User: The target is a proteinase inhibitor I42 chagasin domain-containing protein from Alphaproteobacteria.

Target sequence: MRAWFVALALICAGPMAMAQTTPLAAPSPEGAIRVAASQDGEMVHAPVGSAIALELQATASTGTSWSVAQKPDNLGEPTQLSGPTSQNAGGRPLLGAPRWQVFVFDVSAAGGGPLVLEKKGRDGAVVETFTINVMAH

Starting minibinder: SIFDAFRKFADEFRDPRLRREAERAARRLERRYRRNGGRPGDEERVIEVFMRFMNRYFREQRRRRRQ

In silico complex, binder last:
Amino acid sequence: MRAWFVALALICAGPMAMAQTTPLAAPSPEGAIRVAASQDGEMVHAPVGSAIALELQATASTGTSWSVAQKPDNLGEPTQLSGPTSQNAGGRPLLGAPRWQVFVFDVSAAGGGPLVLEKKGRDGAVVETFTINVMAH
Amino acid sequence: SIFDAFRKFADEFRDPRLRREAERAARRLERRYRRNGGRPGDEERVIEVFMRFMNRYFREQRRRRRQ
């Protein structure tokens, strides 16, 4: 009995595969006040009648997603938009890359307070939080 | 008024030092706003100044929690 381990030449994926990704903007509505994840803990001012777009990211393949934990009364119920954060040279999203999870709130009245979102895994455990302090007038 | 909204917003954090500092900032901004005739462009400037003030406070609070 012989076990032949054919030493297969490793065909390295060319360096071009890693150099061919293009970041994509969040799919936020035109004219919305865009809030980035880097603004965690900051104040946001928005006029009554405007919209706020929280541009967050989650990785669906790990079972994580964002949801609203606390919302001021002067904001409407959110609409969610999703989209890829990057694409390869063929115009396809990278497998396993995070996706945009954009939350859009209409600002219906003066007022404000903390807007808190939680990122939860499959078991429902909170793995991350995001907070902004909204003021509208 | 926008200045009453600033005071009310700062009060939500229940910090006596923030309340005093926000009140002083609001009074200074209000006096300047009245001196300038209360034009619409002046209101936007007032909002920007207050936002910088509040964001400095929030950054300081985050630093303290990390320590």

Model: Every structure and outcome here is a computed prediction, not a measurement.

User: What do the binder edits Phe6Tyr, Phe9Tyr and Asn55Lys do to target engagement?

Model: Predicted engagement is far weaker, so the start remains the running best. There, Phe6 and Phe9 in helix 1 lie against target Met135, while Asn55 in helix 3 hydrogen-bonds to target Met43's backbone. Burying hydroxyls or losing that bond could be costly, but the candidate has no reliable pose to check.

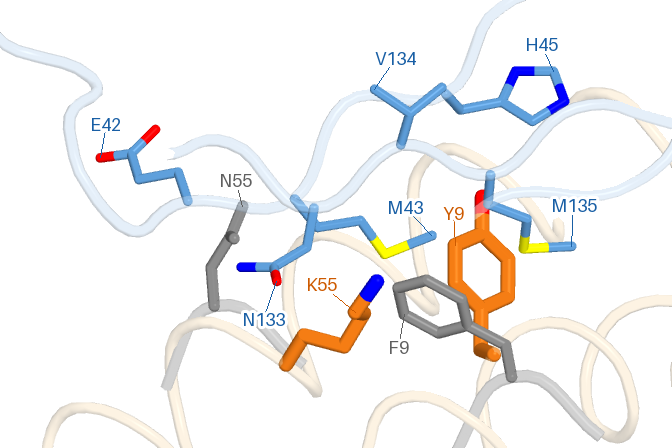
Phe9Tyr and Asn55Lys overlaid on the earlier pose, with old side chains gray, new ones orange, and target residues, including Met43 and Met135, blue. In every panel, a dashed line is a polar contact in that particular model; a bond that most other predictions lack is treated as absent in the text.

User: Does Met51Trp make the binder less effective?

Model: Yes, far less, by prediction. Met51 in helix 3 rests on target Met43. The candidate cannot be placed confidently, perhaps because a rigid indole is too bulky here.

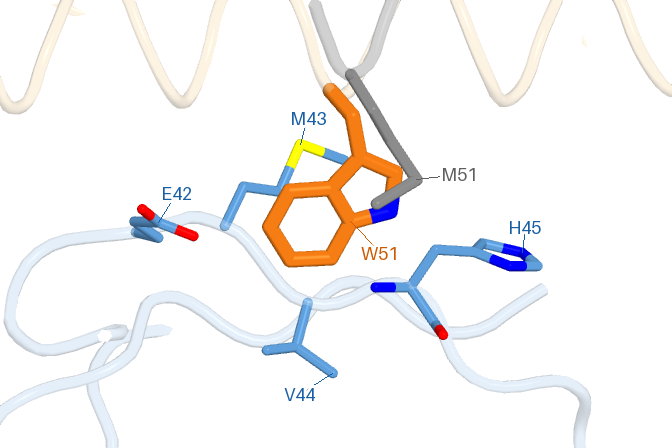
Met51Trp overlaid on the earlier pose, near target Met43 and His45.

User: Claim: Ile2Val, Phe6Trp and Phe50Met improve on the running best. Agree or disagree?

Model: Disagree; modelled binding is far worse. The original residues touch target His137, Met135 and Met43, respectively. No dependable pose emerges, and no single edit can be blamed.

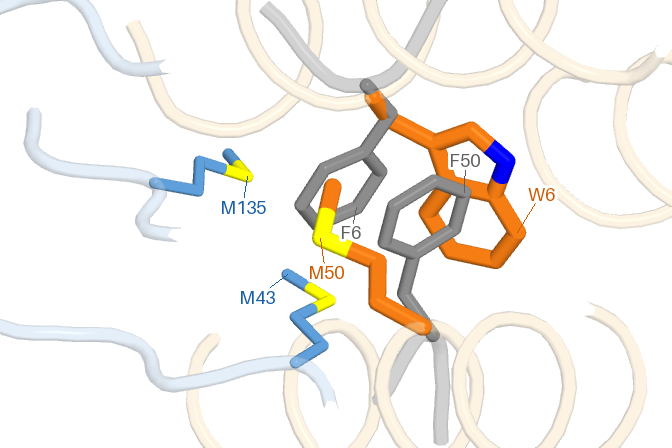
Phe50Met and Phe6Trp overlaid on the earlier pose, with target Met43 and Met135.

User: Would Ile2Leu, Ala5Glu and Asn55Lys tighten or loosen the grip?

Model: They are predicted to loosen it greatly. The new contacts are uncertain, but glutamate brings charge where Ala5 in helix 1 grazes target Met135, and lysine replaces the amide bonded to target Met43.

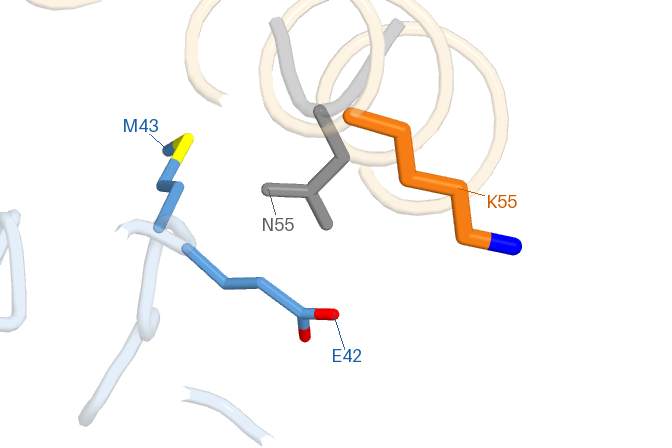
Asn55Lys overlaid on the earlier pose, with target Glu42 and Met43.

User: True or false: with Met51Gln, Tyr57Leu and Phe58Leu, binding falls short of the running best.

Model: False; predicted binding is far better, and this candidate becomes the running best. Gln51 keeps the packing against target Met43 and adds a hydrogen bond to its backbone. Leu58 meets target Glu42 and Met43, where phenylalanine met Met43 and Asn133. Position 57, also in helix 3, makes no lasting contact either way. Elsewhere, binder Ala5 settles onto target Met135, and binder Phe13 leaves target Asn133. The new bond plausibly helps, though the edits are not separated.

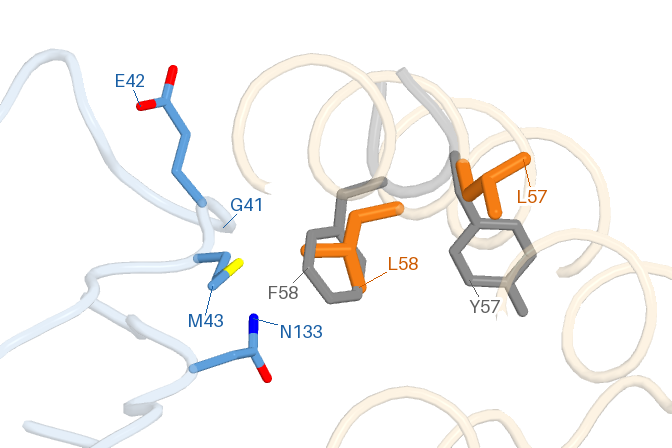
Phe58Leu and Tyr57Leu, with target Glu42, Met43 and Asn133.

User: How does Ala5Ser affect engagement?

Model: It is expected to weaken it. Serine still touches target Met135, but its hydroxyl may suit that greasy side chain less well. Binder Gln51 also loses its bond to the target backbone.

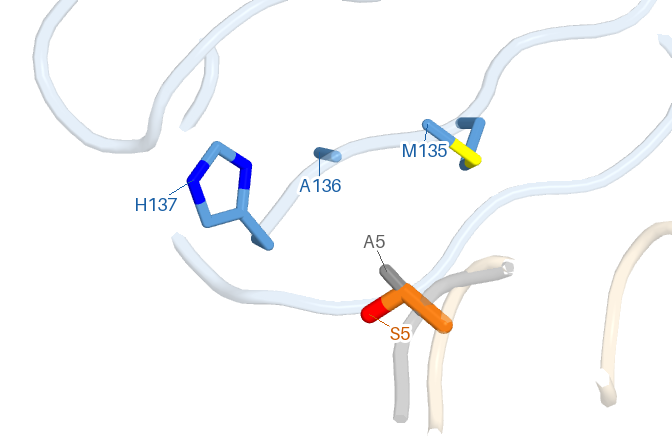
Ala5Ser, with target Met135, Ala136 and His137.

User: Does Gln51Phe render the binder less effective?

Model: Yes, far less effective in the prediction, with no trustworthy pose. A phenyl ring cannot reproduce glutamine's hydrogen bond to target Met43, which suggests that the amide matters, although bulk may also hurt.

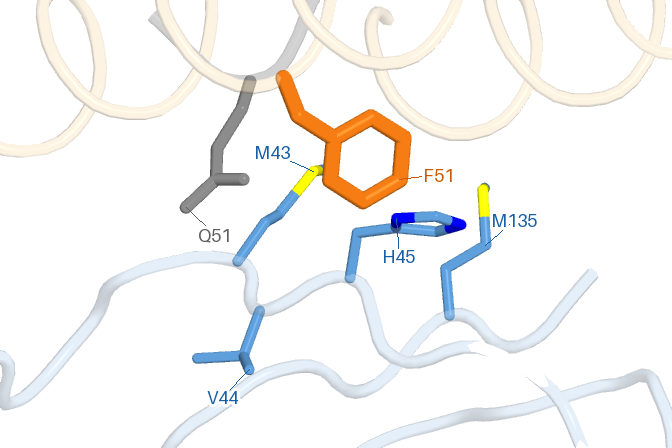
Gln51Phe, with target Met43, Val44 and His45.

User: Claim: the Ile2Lys, Ala5Ile and Phe50Val candidate is a better binder. Agreed?

Model: No; it is computed to bind far worse. Its placement is unresolved. Isoleucine might crowd target Met135, valine might not span target Met43 and Met135 as Phe50 does, and lysine adds charge where Ile2 meets target His137.

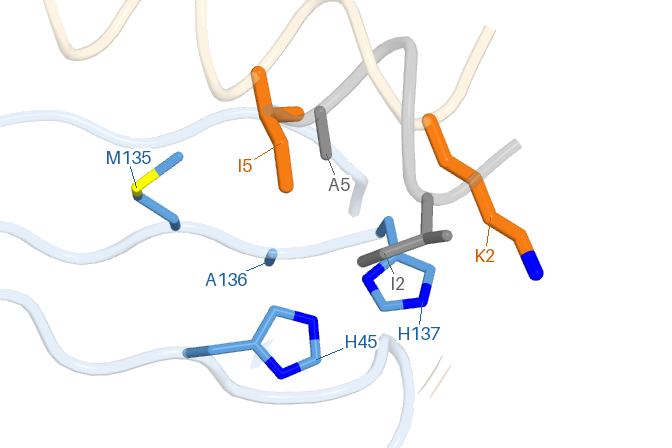
Ala5Ile and Ile2Lys, with target Met135 and His137.

User: Would Glu43Asp, Phe50Met and Leu58Arg tighten or loosen the hold?

Model: Loosen it sharply, the prediction says, leaving no clear pose. Binder Glu43 in helix 3 only brushes target His137. Likelier causes are losing Phe50's ring or putting charge where Leu58 covers target Met43.

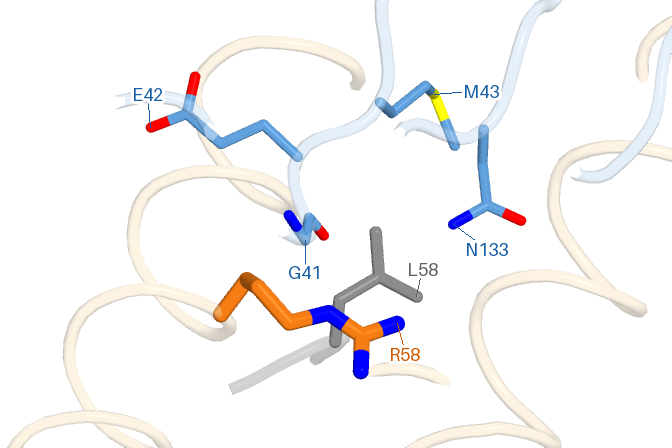
Leu58Arg, with target Glu42, Met43 and Asn133.

User: True or false: with Arg62Asn, the binder no longer binds as well.

Model: False; predicted binding is about equal, and the running best keeps arginine. Arg62 in helix 3 hydrogen-bonds to target Asp40's backbone, whereas the shorter asparagine just skims target Gly41. That bond seems dispensable.

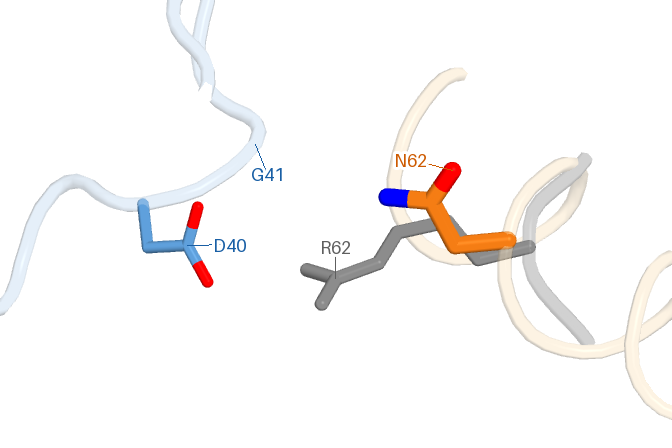
Arg62Asn, with target Asp40 and Gly41.

User: Predict the effect of Phe9Tyr, Met54Phe and Leu58Ile on engagement.

Model: Weaker engagement is expected. The binder shifts, and Tyr9 hydrogen-bonds to the backbones of target Gly113 and Val134 but gives up Phe9's packing on target Met43 and Met135. In helix 3, Phe54 keeps target Met43 and adds Glu42, while Ile58 trades target Met43 for Gly41.

Binder Ala5 and Phe50 also leave target Met135, binder Ile2 moves onto it from target His137, and binder Glu43 bonds to that histidine. The added hydrogen bonds apparently do not repay the lost methionine packing.

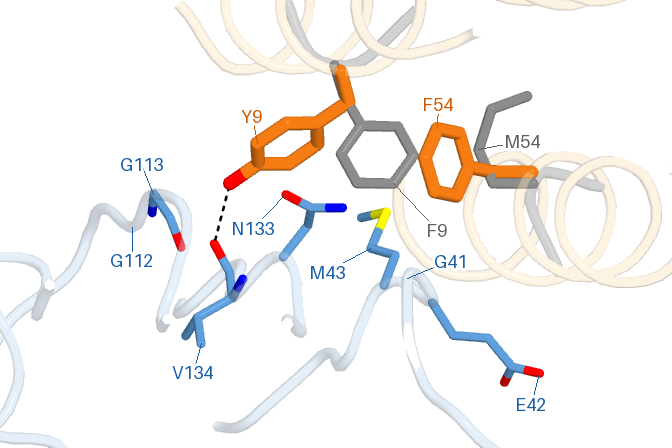
Phe9Tyr and Met54Phe, with the old binder overlaid on the new pose, near target Met43, Gly113 and Val134.

User: Do Ala5Ile, Phe6Trp and Gln51Trp make binding less effective?

Model: Yes, much less, as modelled, and no convincing pose appears. Both helix 1 edits enlarge residues facing target Met135, while Trp51 replaces the amide bonded to target Met43. Crowding or the missing bond could be responsible.

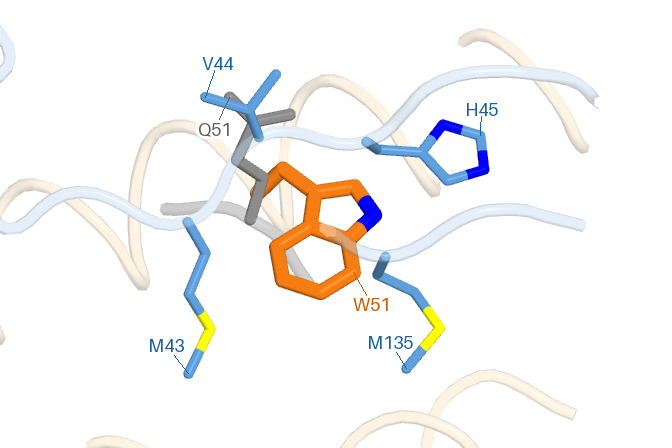
Gln51Trp, with target Met43, His45 and Met135.

User: Claim: Ala5Ile, Phe9Tyr and Met54Leu beat the running best. Agree or disagree?

Model: Disagree; predicted binding is far worse. The replaced residues all lean on target Met43 or Met135. Altered shapes may spoil that fit, but the new contacts cannot be established.

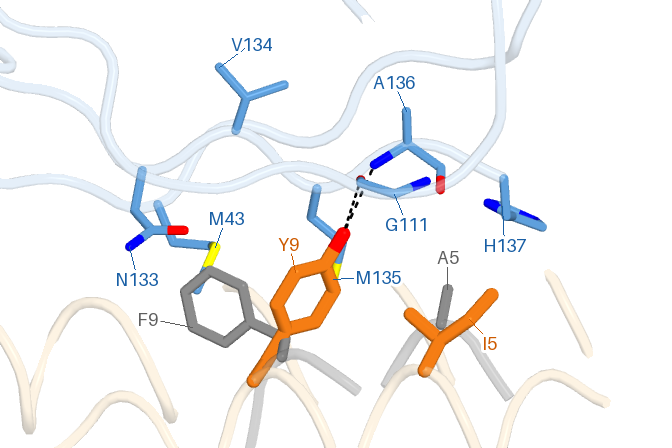
Phe9Tyr and Ala5Ile, with target Met43, Asn133 and Met135.

User: Would Phe9Thr, Glu43His and Ile47Thr tighten or loosen the grip?

Model: The computed grip is far looser, with no settled pose. Small, polar threonines replace Phe9, which spans target Met43, Asn133 and Met135, and Ile47, which reaches target His45 from helix 3. Lost nonpolar surface is a plausible cause.

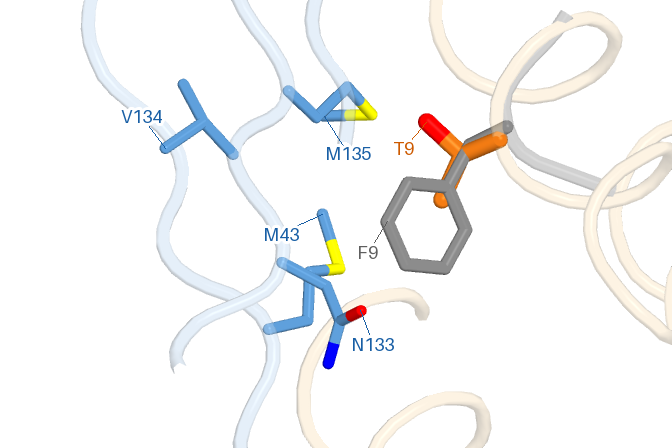
Phe9Thr overlaid on the earlier pose, with target Met43, Asn133 and Met135.

User: True or false: Ala5Val, Ile47Thr and Leu58Phe leave binding below the running best.

Model: True; it is predicted to be far weaker. Val5 retains target Met135, Thr47 retains target His45 and adds a hydrogen bond to His137, and Phe58 swaps target Glu42 for Asn133. Binder Phe9 gains target Gly112, Gly113 and Val134, while binder Gln51 stops packing against target Met43. These contacts do not readily explain so large a drop.

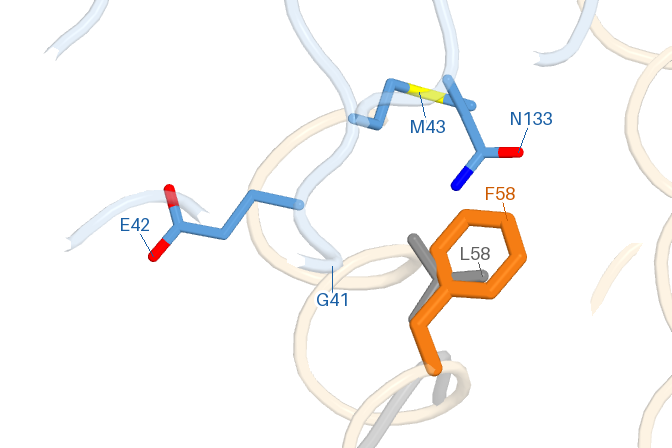
Leu58Phe, with target Glu42, Met43 and Asn133.

User: What happens to engagement with Ile2Gln, Phe6Trp and Phe9Trp?

Model: Modelled engagement is much weaker, and the pose is uncertain. The tryptophans may overfill the space that the phenylalanines occupy around target Met135, and glutamine replaces a nonpolar contact with target His137.

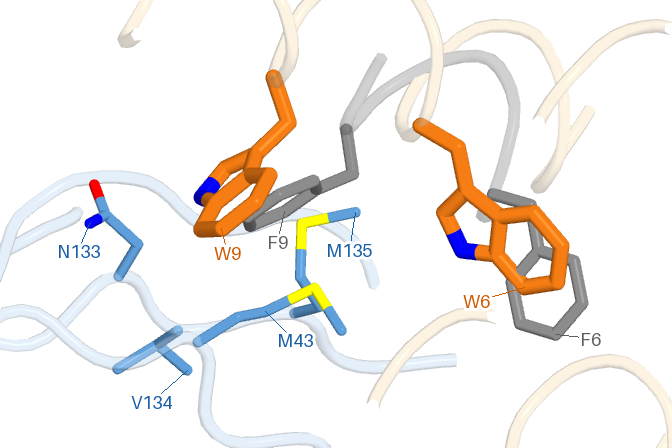
Phe9Trp and Phe6Trp, with target Met43, Asn133 and Met135.

User: Do Glu23Lys, Gln51Met and Leu58Met render the binder less effective?

Model: Yes, far less, by prediction, with no secure placement. Glu23 in helix 2 has no regular target contact, whereas Gln51 and Leu58 both touch target Met43. Returning to Met51 removes the hydrogen-bonding amide, a reasonable but unisolated suspect.

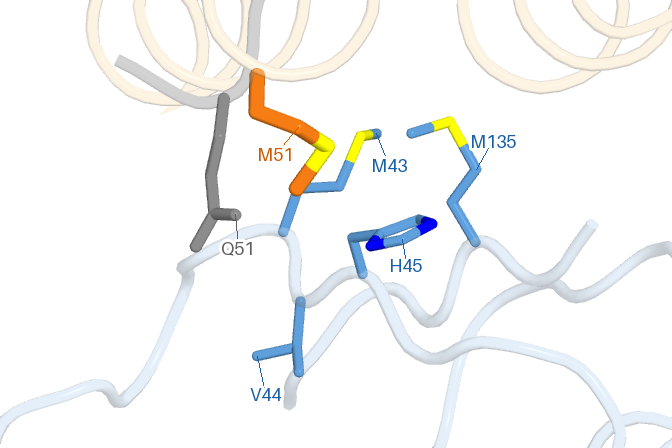
Gln51Met, with target Met43, Val44 and His45.

User: Claim: Ala5Leu, Asn55His and Leu58Pro make a better binder. Agreed?

Model: No; expected binding is far worse. Without a credible pose, the causes are guesses: proline may disrupt helix 3, histidine may miss Asn55's bond to target Met43, and leucine may crowd target Met135.

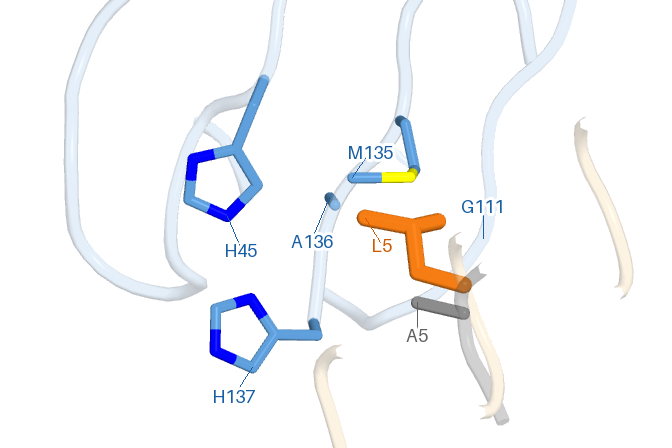
Ala5Leu overlaid on the earlier pose, with target Met135, Ala136 and His137.

User: Would Phe6Met tighten or loosen the grip?

Model: It is predicted to tighten it, making this the running best. Like phenylalanine, Met6 sits against target Met135. Its flexible chain may fit more comfortably, though the unchanged contact does not show why.

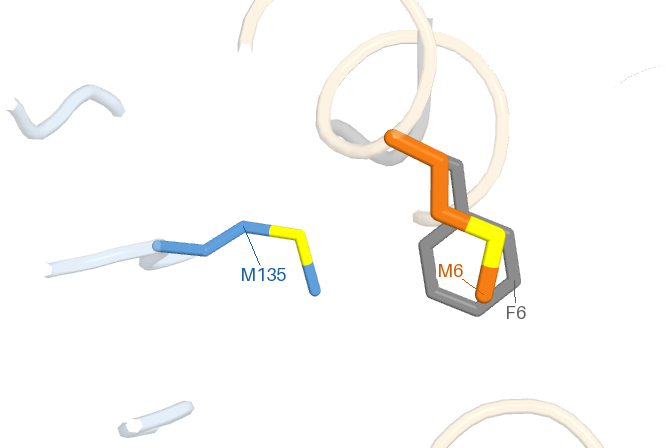
Phe6Met, with target Met135.

User: Which design is best overall?

Model: The one carrying Phe6Met, Met51Gln, Tyr57Leu and Phe58Leu. It has a confidently modelled interface and is predicted to bind far better than the start.

Final sequence: SIFDAMRKFADEFRDPRLRREAERAARRLERRYRRNGGRPGDEERVIEVFQRFMNRLLREQRRRRRQ

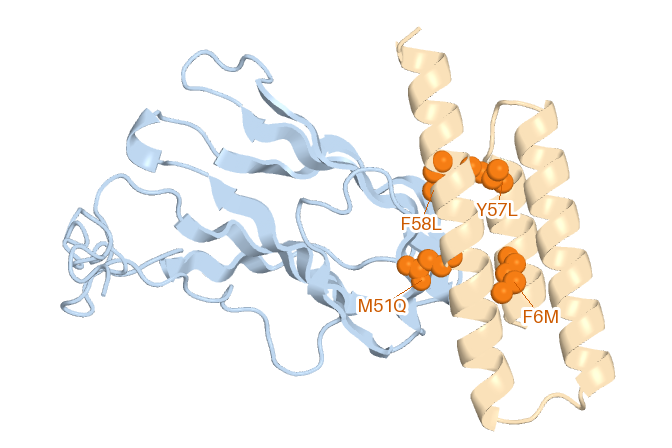
The final complex, with the target pale blue, the binder pale orange and side chains that differ from the start as orange spheres.

User: What does this target want from a binder?

Model: The predictions favor close nonpolar packing around Met43 and Met135 on the target's strands. Binder helix 1 supplies small Ala5, flexible Met6 and aromatic Phe9, and helix 3 supplies Phe50, Met54 and Leu58. Binder Ile2 and Ile47 cover target His137 and His45. The predictions also favor amides at binder positions 51 and 55 that hydrogen-bond to target Met43's backbone, while the bond from binder Arg62 appears optional.

Single edits argue against serine at binder position 5 and aromatic rings at 51. Combined edits warn, less conclusively, against larger residues at 5 and 6, replacing Phe9 or Asn55, shrinking Phe50, and putting charge or proline at 58. Extra hydrogen bonds appear no substitute for keeping both target methionines well covered.